# Redesigning a nanobody against 6-carboxytetrahydropterin synthase

The target is an archaeal 6-carboxytetrahydropterin synthase: MISRRIYWRGEVSAAHRLELPYPSKCTDLHGHNYLIEIWATGELDETGMIIDYAEIKRSVSRYDHAFLNDMLEQPTAEQMAGAINESLRVPNVTELTVRVWEDRDSYAEVRWVREGH

The starting nanobody, numbered sequentially along its chain: QVQLQESGGGLVQAGGSLRLSCAASGRTLSYYEMGWFRQAPGKEREFVATIRAKASSTYYTDSVKGRFTISRDNAKNTVYLQMNSLKPDDTAVYYCAAEPPSPESELTEDEVQYWGQGTQVTVSS

Computed backbone of the complex, before any changes:
């Protein structure tokens, strides 16, 4: 059994604020340069790809120069990783990990495995 | 994998009402923006309405504002289009559409990831 996985990474710059039930500086408008890393495992399609890198780039680029509160109800790194992950679950992908770095020290990660794998 | 299935289309007299439903199957689309396009005979497919994953954010094309209402039930993975005060010009095939989160107010046809098969709405005079 051959297992195939691709890797992609890119950066987006975006702004957000969080609604929290407690006092926090995160409730003020602020921005991050997010580093996005993606691992996709799966089967080759008719073109010989698991998923096209251009499709990954397009899905991630939606967030670049965006106000994340227009896109996500609570735009934490966890929610951003979840949304990107969900958008990339194309038929040939069987496992998908999206990691979103908010800064050099902190990331959130969403892992998904297709049922039956 | 993901399939969008429209229902609720049919024949109605002008001034009448219909409620379209679109159920997503295969998996939930928790973060997706969902909405409706329509295509009248001989015309290009046009945007009608969208509801963002943020349920309070809705947008409509000008010709349906005040007459159509889009809503969403995330628990049922279903979006609805309530169409009131229907006019013959509303006659079209109505397509459900789903798009990943976007900063744009409307669904963009080129960005739509999943399309339904369409349901016919016919408004007679």
């Amino acid at each position: 059994m051959i297992s195939r996985r691709i890797y992609w990474r890119g950066e987006v710059s975006a702004a957000h604020r969080l609604e929290l039930p407690y006092p926090s500086k995160c409730t003020d408008l602020h921005g991050h340069n997010y580093l996005i890393e993606i691992w996709a495992t799966g089967e080759l399609d008719e073109t010989g790809m698991i998923i096209d890198y251009a499709e990954i780039k397009r899905s991630v680029s939606r967030y670049d120069h965006a106000f994340l509160n227009d896109m996500l109800e609570q735009p934490t790194a966890e929610q951003m990783a979840g949304a990107i992950n969900e958008s990339l679950r194309v038929p040939n992908v069987t496992e998908l990990t999206v990691r979103v770095w908010e800064d050099r020290d902190s990331y959130a990660e969403v892992r998904w495995v297709r049922e039956g794998h | 994998q993901v399939q969008l299935q429209e229902s609720g289309g049919g024949l109605v007299q002008a001034g009448g009402s219909l409620r379209l439903s679109c159920a997503a199957s295969g998996r939930t689309l928790s973060y997706y923006e969902m909405g409706w396009f329509r295509q009248a005979p001989g015309k290009e497919r046009e945007f009608v309405a969208t509801i963002r994953a943020k349920a309070s954010s809705t947008y409509y094309t000008d010709s349906v504002k005040g007459r159509f209402t889009i809503s969403r039930d995330n628990a049922k993975n279903t979006v609805y289009l309530q169409m009131n005060s229907l006019k013959p010009d509303d006659t079209a095939v109505y397509y459900c559409a789903a798009e990943p989160p976007s900063p744009e107010s409307e669904l963009t046809e080129d960005e739509v990831q999943y399309w339904g098969q369409g349901t016919q709405v016919t408004v007679s005079s």

Every structure and binding effect here is a computed prediction, and none has been measured.

## Trial 1

Changing the binder's T to R at position 108 and Q to H at position 113, both in CDR3, is predicted to boost binding. Q113 hydrogen-bonds to the backbone of target S87, whereas H113 rests against that residue. T108 has no lasting contact, and R108 brings a positive charge near target R62, which would normally repel it. The histidine seems the likelier help, but neither change is tested alone. Both carry forward.

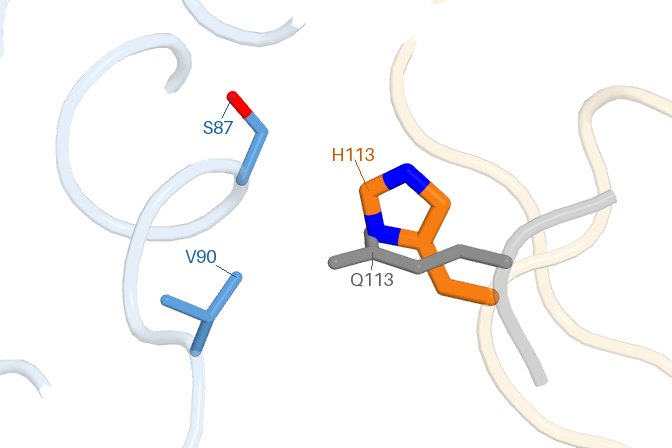
Q to H at position 113, with the old side chain in gray, the new one in orange, and target S87 and V90 in blue. Throughout, dashed lines are the polar contacts of just the one model drawn; the discussion ignores those that don't recur across predictions.

## Trial 2

Y to I at position 32, in CDR1, gives a far poorer predicted binder than the running best. The tyrosine lies against target E86 and S87, while isoleucine only grazes E86. Binder E99 also loses its salt bridge to target R62, suggesting that the ring helps seat CDR3 as well.

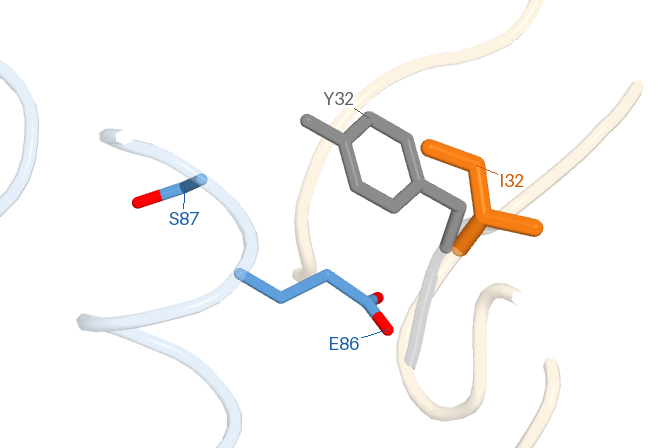
Y to I at position 32, beside target E86 and S87.

## Trial 3

K to Q at position 54, S to N at position 102 and P to R at position 103 are together predicted to diminish binding sharply. In the running best, K54 of CDR2 touches target E73, while in CDR3 S102 skims the surface and P103 sits on target M71. The variant cannot be placed reliably. Putting a flexible, charged arginine at a nonpolar contact is one possible cause.

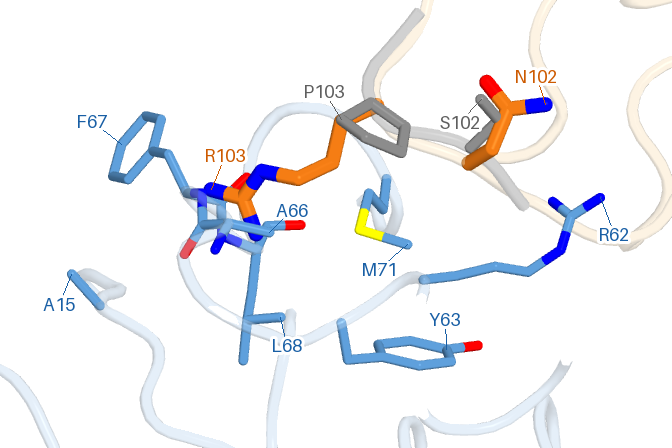
P to R at position 103 and S to N at position 102, overlaid on the earlier pose near target R62, Y63 and M71.

## Trial 4

With P to M at position 101 and P to Y at position 103, the nanobody is a much poorer predicted binder. Both prolines normally meet target M71, and the P101 backbone hydrogen-bonds to target R62. No convincing complex emerges, perhaps because larger residues crowd the surface or because CDR3 needs proline's stiffness.

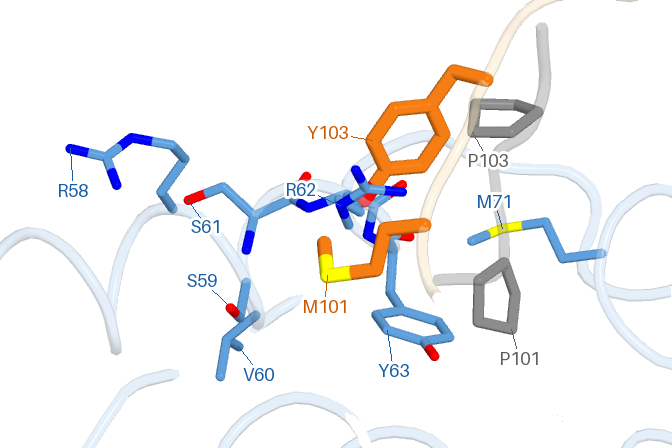
P to M at position 101 and P to Y at position 103, overlaid on the earlier pose near target R62, Y63 and M71.

## Trial 5

In CDR1, R to K at position 27 and Y to R at position 32 are predicted to diminish binding greatly. R27 lies against the like-charged target R89, and lysine keeps that charge. Arginine at 32 removes the ring covering target E86 and S87. The new contacts are uncertain, but trial 2 makes the lost tyrosine the stronger suspect.

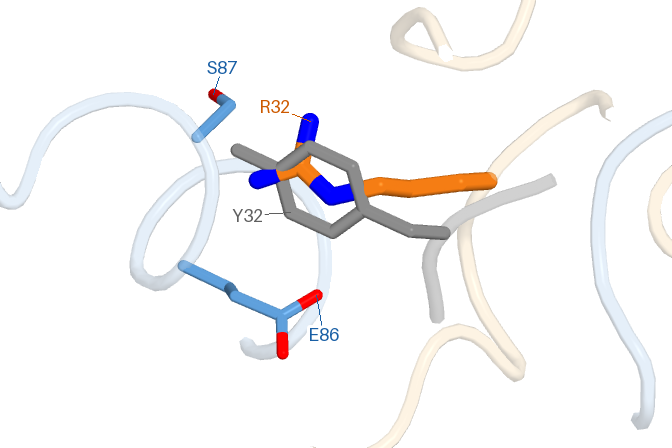
Y to R at position 32, beside target E86 and S87.

## Trial 6

P to M at position 100, S to I at position 102 and E to Y at position 111 yield a far poorer predicted binder. In the running best these CDR3 residues gather around target R62: P100 contacts it and accepts a backbone hydrogen bond, S102 brushes it, and E111 forms a salt bridge. Tyrosine cannot replace that charge, though without a dependable pose the cause stays open.

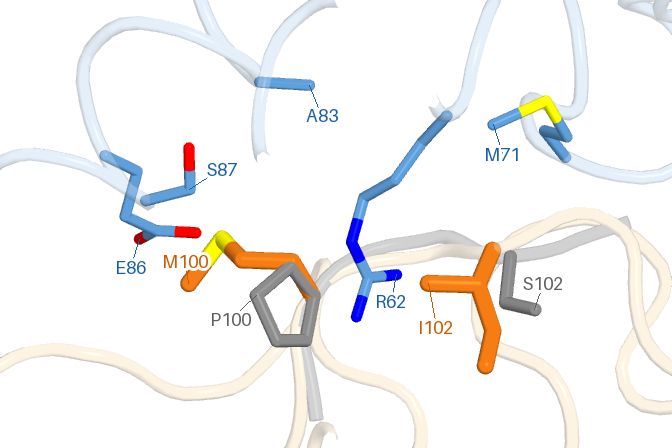
P to M at position 100 and S to I at position 102, overlaid on the earlier pose near target R62, M71 and S87.

## Trial 7

S to R at position 30, S to N at position 57 and D to E at position 110 yield a better predicted binder. In CDR1, R30 keeps serine's backbone hydrogen bond to target E86 and adds a salt bridge to target E73. In CDR2, N57 just reaches target D70, while position 110 in CDR3 still has no steady partner.

Some contacts lapse, including the hydrogen bond from binder Y31 to target Q79. Extra positive charge near an acidic patch may explain the gain, but the changes are not separated. All three join the running best.

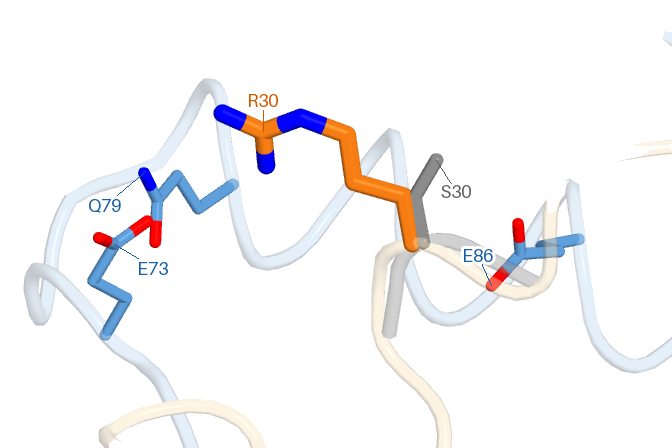
S to R at position 30, with target E73, Q79 and E86.

## Trial 8

E to M at position 33, in CDR1, is predicted to boost binding. Neither residue holds a contact with the target, so the effect appears indirect. Binder K54 regains a contact with target E73 that lapsed in trial 7. Removing a negative charge may suit this acidic surface, or methionine may settle the loops. The change is kept.

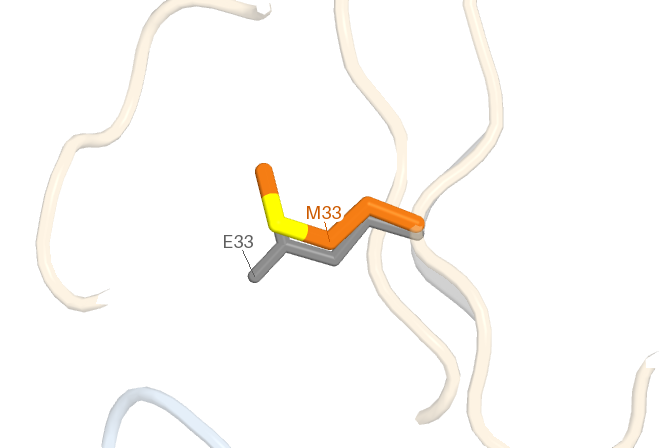
E to M at position 33, with no target residue near enough to draw.

## Trial 9

Combining T to N at position 28, Y to W at position 32 and K to V at position 54 is predicted to diminish binding severely. T28 is marginal to the interface, but Y32 covers target E86 and S87, and K54 now pairs with target E19 while touching E73. The variant has no trustworthy pose. Valine's lack of charge and tryptophan's bulk could each contribute.

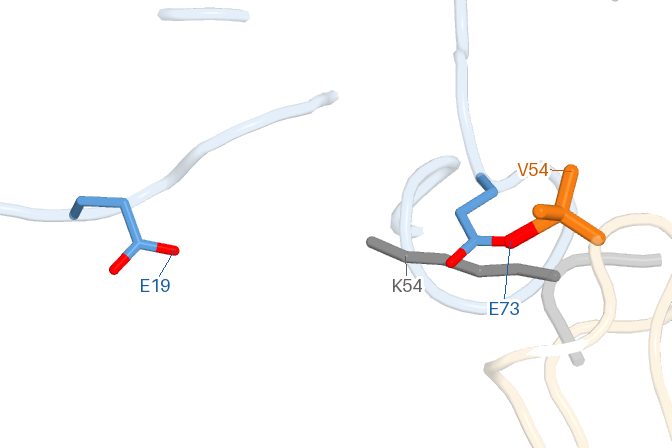
K to V at position 54, with target E19 and E73.

## Trial 10

R to Y at position 30, Y to K at position 31 and K to D at position 54 make a much poorer predicted binder. Y31 normally lies along a target helix, over Q79, G82, A83 and E86, where the small glycine and alanine leave room for a ring. The variant's placement is unresolved, but losing that ring and putting aspartate near target E19 and E73 both look costly.

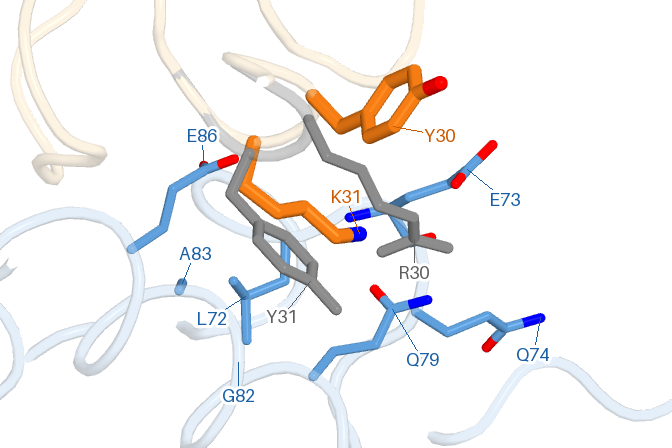
Y to K at position 31 and R to Y at position 30, overlaid on the earlier pose near target E73, Q79, A83 and E86.

## Trial 11

Y to L at position 31 and A to P at position 53 are predicted to diminish binding strongly. Leucine still covers target G82, A83 and E86, but loses Q79 and the backbone hydrogen bond to E86. Binder R30 loses its bond to E86 too. P53 reaches target L72 and E73, which alanine does not, yet this apparently fails to offset a loosened CDR1.

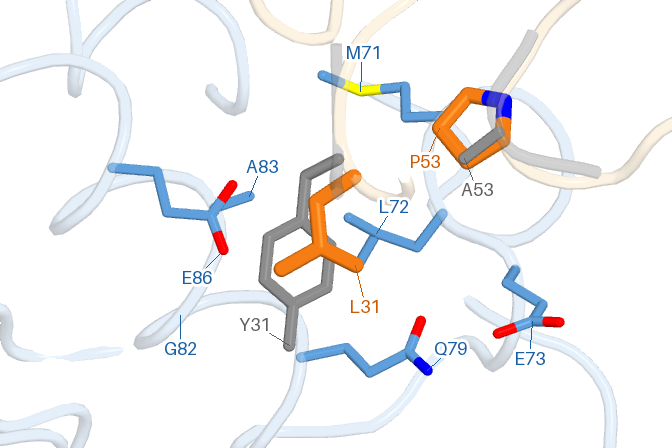
Y to L at position 31 and A to P at position 53, with target L72, E73, Q79 and E86.

## Trial 12

Changing Y to R at position 32, P to W at position 100 and P to E at position 101 leaves a far poorer predicted binder. It removes the ring on target E86 and S87 along with the prolines whose backbones hold target R62. No reliable arrangement is found, plausibly because CDR1 and CDR3 are disturbed at once.

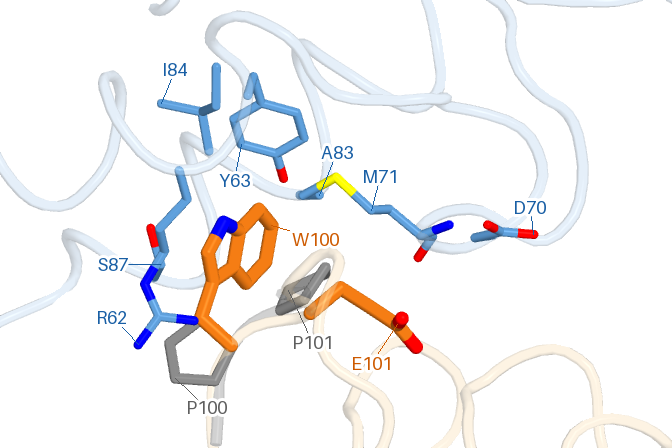
P to W at position 100 and P to E at position 101, overlaid on the earlier pose near target R62, M71 and S87.

## Trial 13

Y to Q at position 31 is predicted to diminish binding. Glutamine keeps the backbone bond to target E86 and adds hydrogen bonds to target Q79 and the E73 backbone, but no longer lies against G82 and E86. The ring's broad coverage of the helix seems worth more than these polar links.

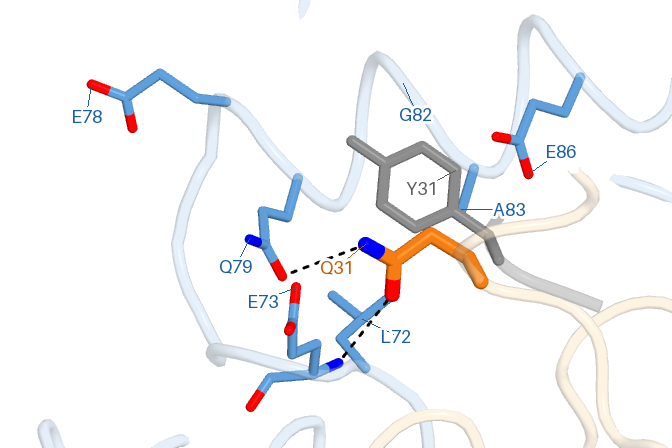
Y to Q at position 31, with target E73, Q79, G82, A83 and E86.

## Trial 14

Y to F at position 31 with Y to W at position 32 produces a much poorer predicted binder. F31 reproduces the tyrosine's contacts, while W32 keeps target E86 but loses S87. The salt bridge from binder E99 to target R62 disappears, as in trial 2. This points to position 32, where aromatic character alone seems insufficient, although F31 is never tested separately.

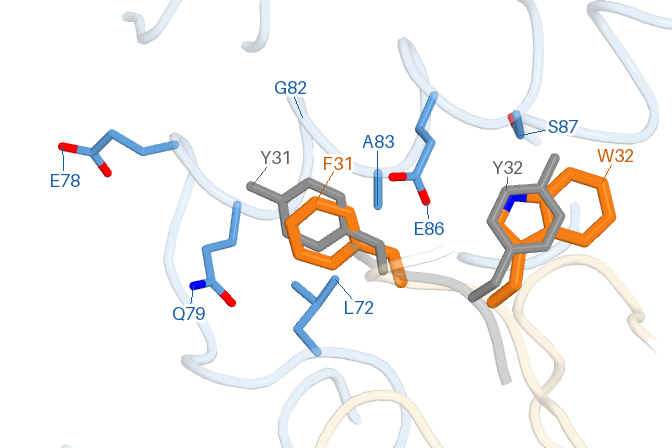
Y to F at position 31 and Y to W at position 32, with target Q79, A83, E86 and S87.

## Trial 15

R to N at position 27 and P to E at position 101 are predicted to diminish binding greatly. N27 replaces a like-charge encounter with a hydrogen bond to target R89, which looks favorable. E101 still touches target M71 but loses the backbone bond to R62. The proline is the likelier loss, since it probably holds its carbonyl in position.

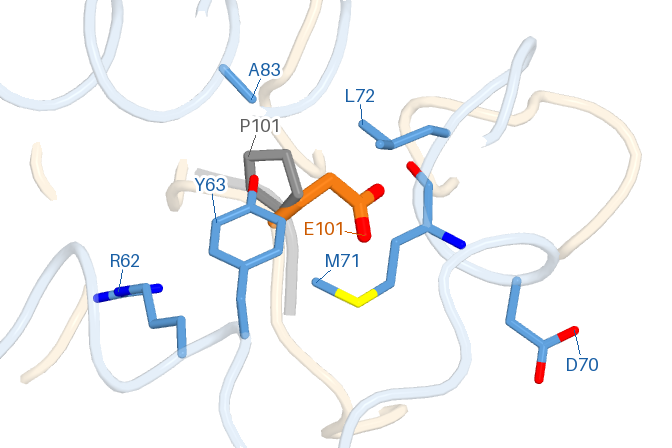
P to E at position 101, with target R62, Y63 and M71.

## Trial 16

With L to H at position 29 and R to Q at position 52, the design is a far poorer predicted binder. R52 in CDR2 leans on target D70 and hydrogen-bonds to its backbone, whereas the shorter glutamine hardly reaches it. H29 gives up leucine's faint touch on target E86. Binder R27 also leaves target R89 and binder R30 loses its bond to E86, so a shifted CDR1 may share the blame.

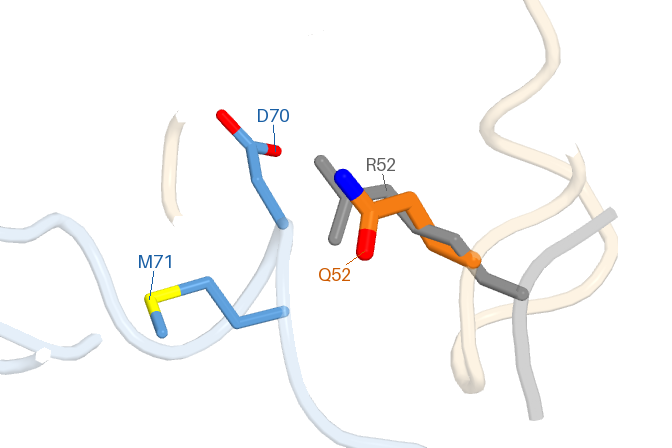
R to Q at position 52, with target D70 and M71.

## What the target wants

The overall best design carries the changes from trials 1, 7 and 8 and is a far better predicted binder than the start, with a confidently modelled interface.

Its sequence: QVQLQESGGGLVQAGGSLRLSCAASGRTLRYYMMGWFRQAPGKEREFVATIRAKASNTYYTDSVKGRFTISRDNAKNTVYLQMNSLKPDDTAVYYCAAEPPSPESELREEEVHYWGQGTQVTVSS

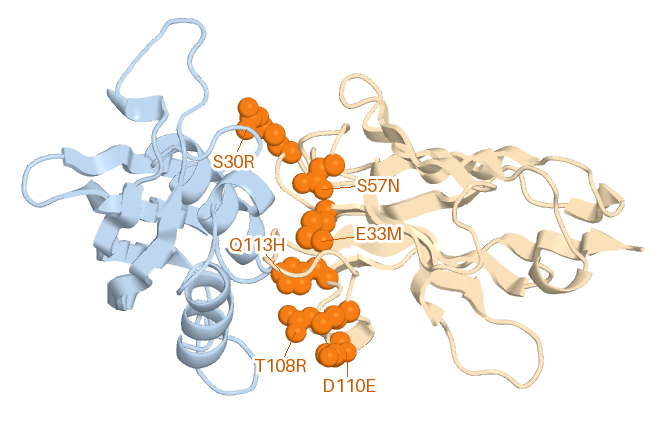
The final complex, with the target in pale blue, the binder in pale orange and the side chains that differ from the start as orange spheres.

The predictions favor tyrosines at binder positions 31 and 32, spread along the target helix from Q79 to S87. In CDR3 they favor prolines at 100, 101 and 103 across target R62 and M71, with glutamates at 99 and 111 pairing with R62. In CDR2 they favor long, positive side chains: R52 at target D70, and K54 at target E19 and E73. Much of the evidence outside CDR1 comes from combined changes, so individual contributions are inferred.

The predicted gains lie around this core. Only M33 is shown to help on its own. R30 and H113 arrive with other changes, and the R30 salt bridge does not persist in the final model. The predictions argue against resizing or charging the two tyrosines, replacing the CDR3 prolines, or removing CDR2's positive charges, even when the variant gains a hydrogen bond.